The starting design is a 119-residue nanobody against a PA4642 family protein from an unclassified Congregibacter.

Target sequence: MRKDKAKVLDEQWDDERVASFLEPRPGDGENADFRLLLRAYQSMRDSDFARFLPLFCSAGRDINAVGDEGKTLLQEVSEHRYGTAYAEVLKTHGATEGAG

Starting nanobody: QVKLQESGGGLVQPGESLTLSCAVSVRLSSFSALGWYRQAPGKQREMVASIIGSSFTVYLDSVKGRFTVSRDNTKNTVKLQMNSLKPEDTAIYYCNALDIRGYDYGQYWGQGTQVTVSS

Residues are numbered sequentially along each chain, without an antibody numbering scheme. All structures and effects here come from comparing computed models, and none is measured.

The nanobody sits on a mostly helical surface. In CDR2, I52, F56 and V58 cover target L22, L55 and A59, while S50 hydrogen-bonds to the backbone of target S58. In CDR3, L98, I100 and Y105 gather around target P54 and L55. Target D15 forms a salt bridge with binder R101 and a hydrogen bond with S32 of CDR1.

## Mutant 1: D99->T

D99->T in CDR3 is predicted to be helpful and becomes the current lead. Neither side chain holds a steady target contact, but the pose shifts. Binder Y37 reaches target S58, I52 meets target A19, and the S55 backbone bonds to target E16, while S32 and I100 leave target D15 and V58 leaves target A59. The benefit is probably indirect, perhaps through loop shape or the removal of negative charge.

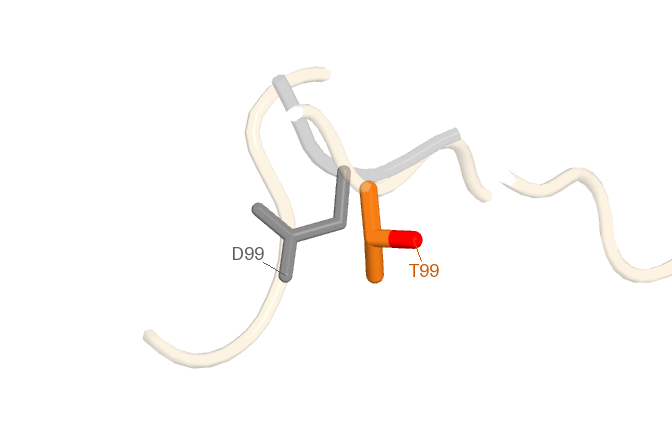
D99->T, with no target residue near enough to draw; close-ups show old side chains in gray, new ones in orange and target residues in blue. These views use one predicted model apiece and draw its polar contacts as dashes; the text follows the consensus of the predictions, so the two can differ.

## Mutant 2: I100->Q and Y103->K

This CDR3 pair is predicted to diminish binding sharply. In the lead, I100 rests on target R51, P54 and L55, and Y103 on target S47, A50 and V89. The mutant has no reliable pose. Flexible polar side chains probably cover these largely nonpolar patches poorly, though either substitution could be responsible.

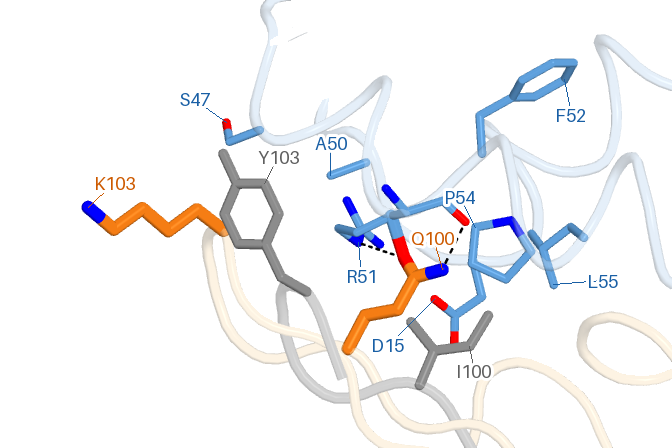
I100->Q and Y103->K near target S47, A50, R51, P54 and L55.

## Mutant 3: Y105->H

Y105->H in CDR3 is predicted to be neutral, so the lead stays. Histidine keeps tyrosine's contacts with target P54 and H93 and adds a hydrogen bond to H93. Elsewhere, binder F56 gains target L22 and Y37 loses target S58. A smaller ring appears adequate here.

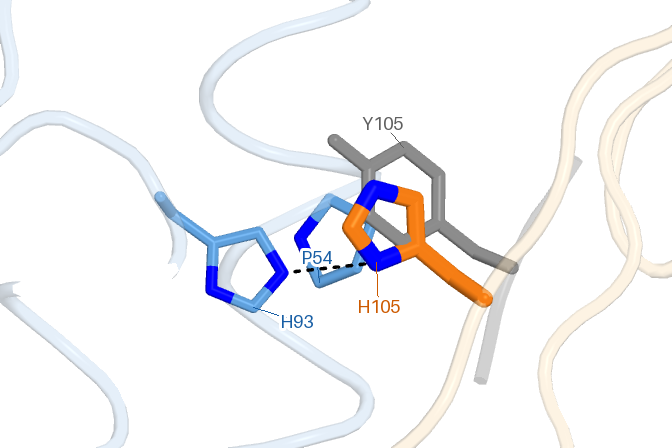
Y105->H beside target P54 and H93.

## Mutant 4: Y105->Q

With Y105->Q, predicted affinity is lower. The ring against target P54 and H93 is gone, and the model cannot place the nanobody with confidence. Since histidine is tolerated, a flat face seems to matter more than hydrogen-bonding ability.

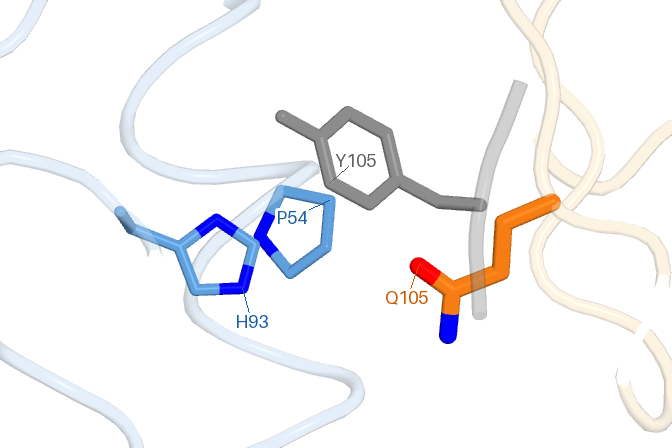
Y105->Q, laid onto the earlier design's pose, with target P54 and H93.

## Mutant 5: V58->Q and Y105->W

V58->Q in CDR2 with Y105->W in CDR3 gives a far better predicted binder, and both carry forward. Valine only grazes target L22, whereas the longer glutamine settles against it. Tryptophan offers target P54 and H93 a broader ring than tyrosine does. Both plausibly bury more surface, but their shares cannot be separated.

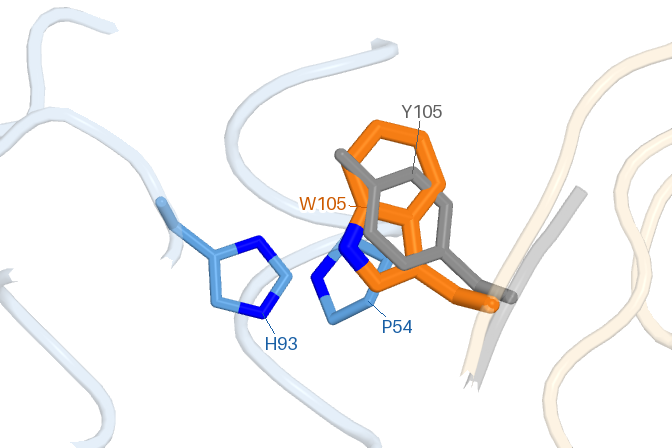
Y105->W against target P54 and H93.

## Mutant 6: G53->E and L98->T

Combining G53->E in CDR2 with L98->T in CDR3 is predicted to be very harmful. In the lead, G53 lies just by target D15 and L98 leans on target P54; the mutant finds no dependable pose. Glutamate may be repelled by target D15 and E16, and threonine offers less nonpolar surface than leucine.

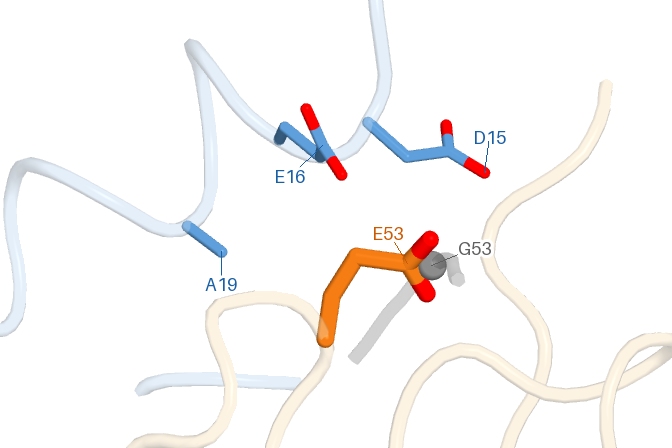
G53->E near target D15, E16 and A19.

## Mutant 7: T57->H and W105->N

T57->H in CDR2 with W105->N in CDR3 makes a poorer predicted binder. Position 57 loses its faint contact with target E23. Asparagine only skims target A50, P54 and H93, where tryptophan sits firmly on the latter two. The missing ring is the likelier cause, although neither substitution is tested alone.

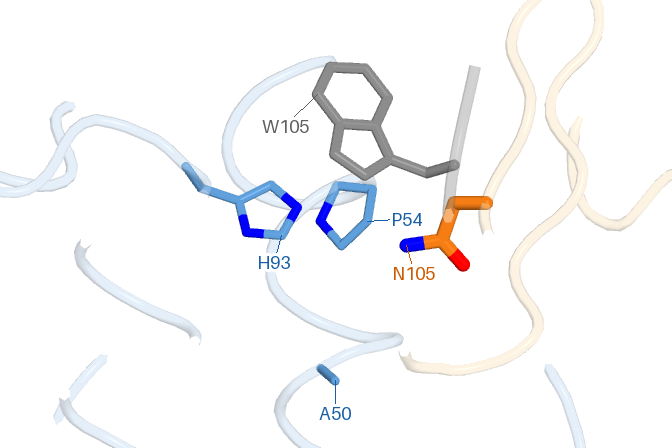
W105->N with target A50, P54 and H93.

## Mutant 8: G53->A and F56->W

These CDR2 substitutions are predicted to be deleterious. Position 53 trades a light touch on target D15 for equally light ones on E16 and A19. Tryptophan keeps phenylalanine's contacts with target A19, S20 and E23 and adds a hydrogen bond to E16.

Around them, binder I52 moves from target A19 to L22, and M47 and S50 gain contacts, but the hydrogen bonds from binder S55 to target E16 and binder Y37 to target S58 are lost at the backbone. Added bulk may be displacing the loop.

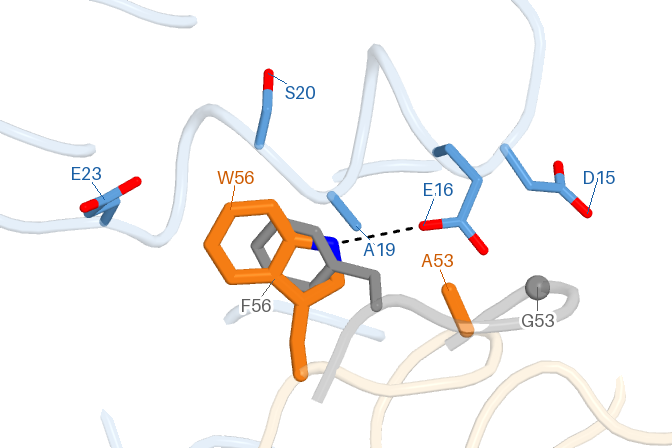
G53->A and F56->W along target D15, E16, A19, S20 and E23.

## Mutant 9: G53->D

On its own, G53->D lowers predicted affinity greatly. Glycine's marginal contact with target D15 gives way to an uncertain pose. An acid beside target D15 and E16 is probably unwelcome, and since every mutant replacing G53 fares worse, the loop may also need glycine's small size or flexibility.

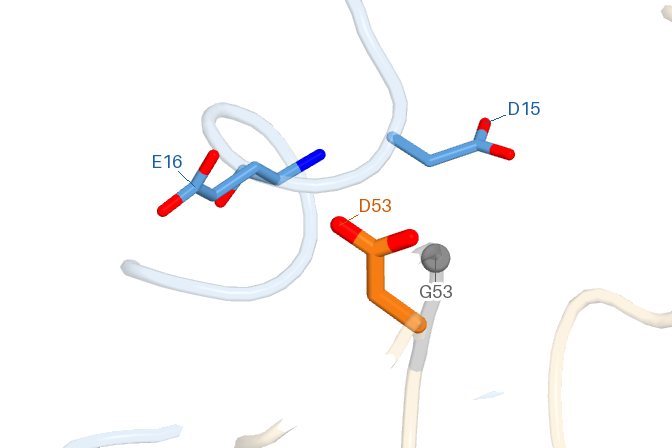
G53->D next to target D15 and E16.

## Mutant 10: S55->H

S55->H in CDR2 is predicted to be harmless, with no gain to carry forward. The backbone hydrogen bond to target E16 survives, while the serine's side-chain bond and that of binder S54 disappear. This suggests that the backbone does the more important work at E16.

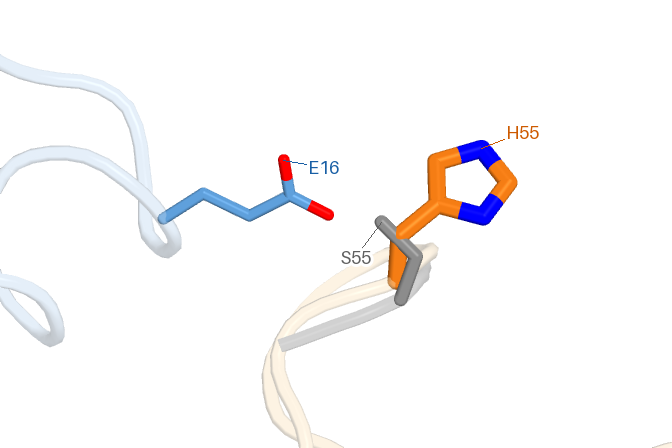
S55->H beside target E16.

## Mutant 11: G102->I

G102->I in CDR3 is predicted to be strongly deleterious. Glycine lightly brushes target A50 and R51; isoleucine presses on target S47 instead, and binder L98 loses target P54. The branched side chain may hold the loop off the helix or strain a turn that suits glycine.

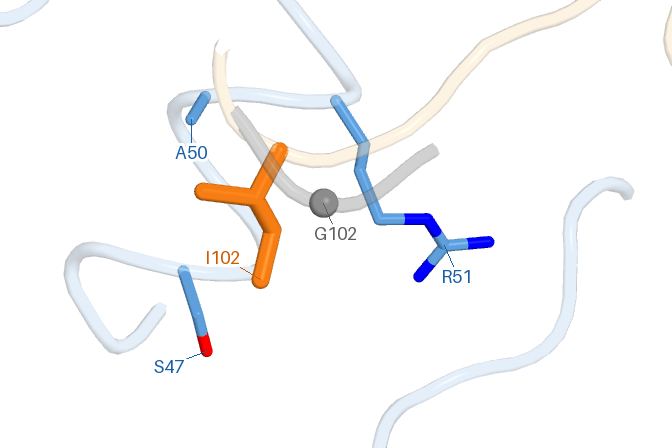
G102->I near target S47, A50 and R51.

## Mutant 12: I52->L and W105->N

I52->L in CDR2 with W105->N in CDR3 yields a much poorer predicted binder. The lead has I52 on target A19 and L55, and W105 on target P54 and H93, but the mutant's placement is unresolved. The drop exceeds that of the other W105->N mutant, hinting that isoleucine's shape matters as well as its hydrophobicity.

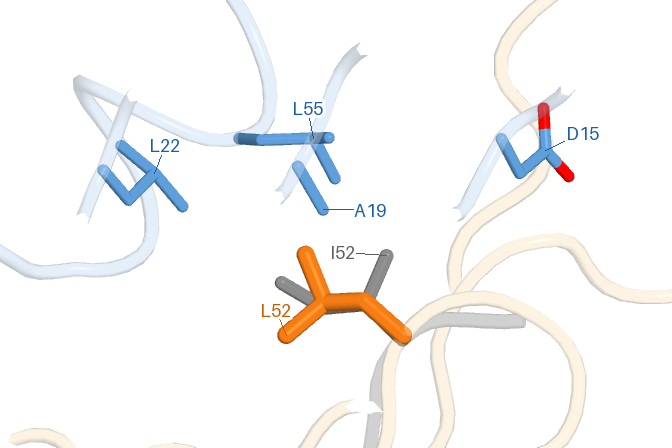
I52->L among target D15, A19, L22 and L55.

## Mutant 13: S32->T and S54->K

S32->T in CDR1 with S54->K in CDR2 is predicted to boost binding, and this mutant becomes the current lead. Threonine rests against target D15, where serine has no steady contact. Position 54 now bonds to target E16 through its backbone instead of its side chain. Binder F56 also gains E16, while L98 loses target P54. Lysine's charge may suit this acidic patch, but no salt bridge appears, and neither substitution can take sole credit.

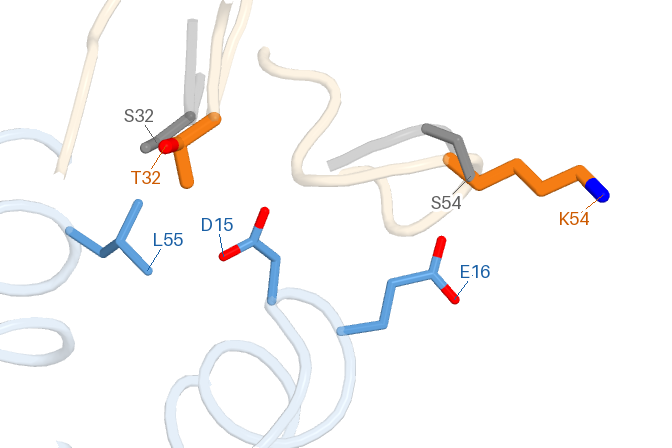
S32->T and S54->K with target D15, E16 and L55.

## Mutant 14: T32->A and I52->P

Predicted affinity is far lower with T32->A in CDR1 and I52->P in CDR2. Alanine keeps only a glancing contact with target D15 and L55. Proline retains target A19 but exchanges L55 for L22. Binder S55 loses its backbone bond to target E16, and F56 slips from E16 and A19 toward L22, although L98 gains target P54 and L55. Proline's rigid backbone may distort CDR2.

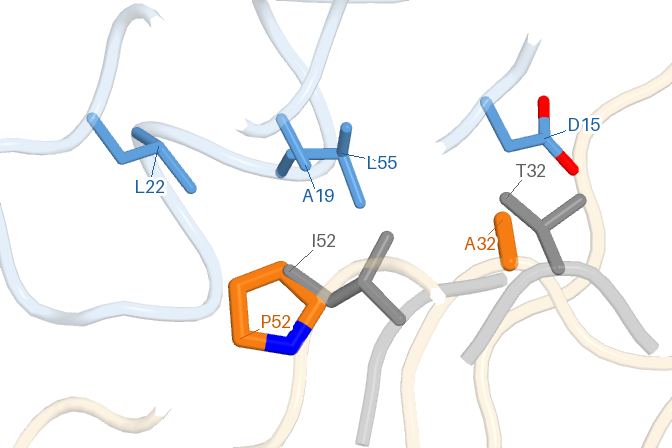
T32->A and I52->P near target D15, A19, L22 and L55.

## Mutant 15: T32->Y

T32->Y is predicted to be harmful. Tyrosine keeps target D15, extends to R51 and L55, and hydrogen-bonds to the R51 backbone; binder W105 also gains a bond to target H93. However, binder I100 loses target L55, so the large ring may be displacing a better-fitting neighbor.

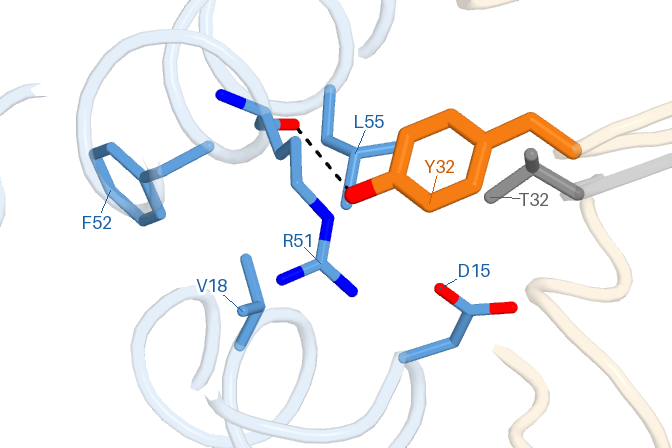
T32->Y among target D15, V18, R51, F52 and L55.

## Mutant 16: F56->L

F56->L in CDR2 is predicted to diminish binding. Leucine keeps the backbone bond to target E16 and contact with E16 and A19, but falls short of target S20 and E23. A new hydrogen bond from binder W105 to target H93 apparently does not make up for the lost coverage.

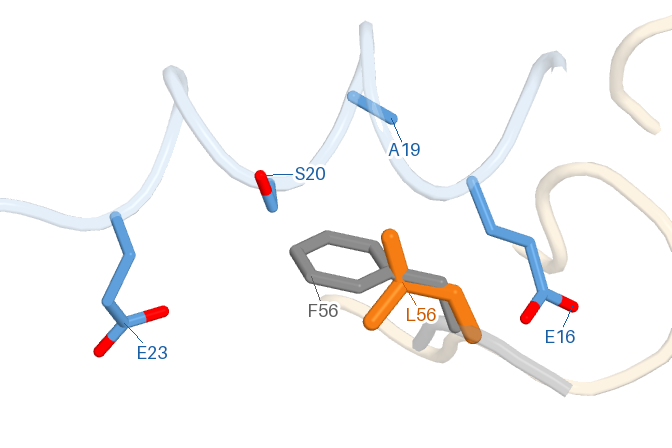
F56->L along target E16, A19, S20 and E23.

## What the target favors

The best design is mutant 13, which carries S32->T, S54->K, V58->Q, D99->T and Y105->W. It is a far better predicted binder than the start, with a confidently modelled interface.

Final nanobody: QVKLQESGGGLVQPGESLTLSCAVSVRLSSFTALGWYRQAPGKQREMVASIIGKSFTQYLDSVKGRFTVSRDNTKNTVKLQMNSLKPEDTAIYYCNALTIRGYDWGQYWGQGTQVTVSS

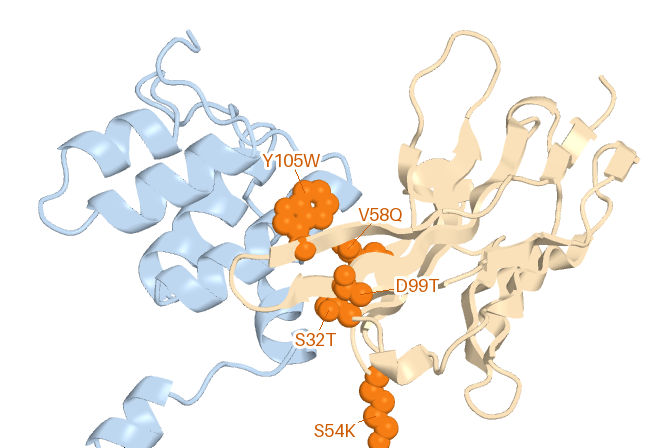
The final complex, with the target in pale blue, the binder in pale orange and side chains that differ from the start as orange spheres.

In CDR2, the predictions favor isoleucine at 52 on target A19 and L55, phenylalanine at 56 spanning target E16 to E23, and backbone hydrogen bonds from 54 through 56 to E16. The side chain at 55 has some latitude. Binder Q58 covers target L22, T32 fits against target D15, and framework Y37 and M47 meet target S58 and A59.

In CDR3, they favor a ring at 105 against target P54 and H93, with tryptophan in the best design, and threonine over aspartate at 99. Binder I100 covers target R51, P54 and L55, while Y103 lies on target S47, A50 and V89 and bonds to D46; the case for keeping these two rests on a single paired mutant.

The predictions argue against replacing binder G53 or G102, placing an acid beside target D15 and E16, putting a bulky ring at 32, or swapping the ring at 105 for an amide. Extra hydrogen bonds bring no predicted gain when the surrounding fit suffers.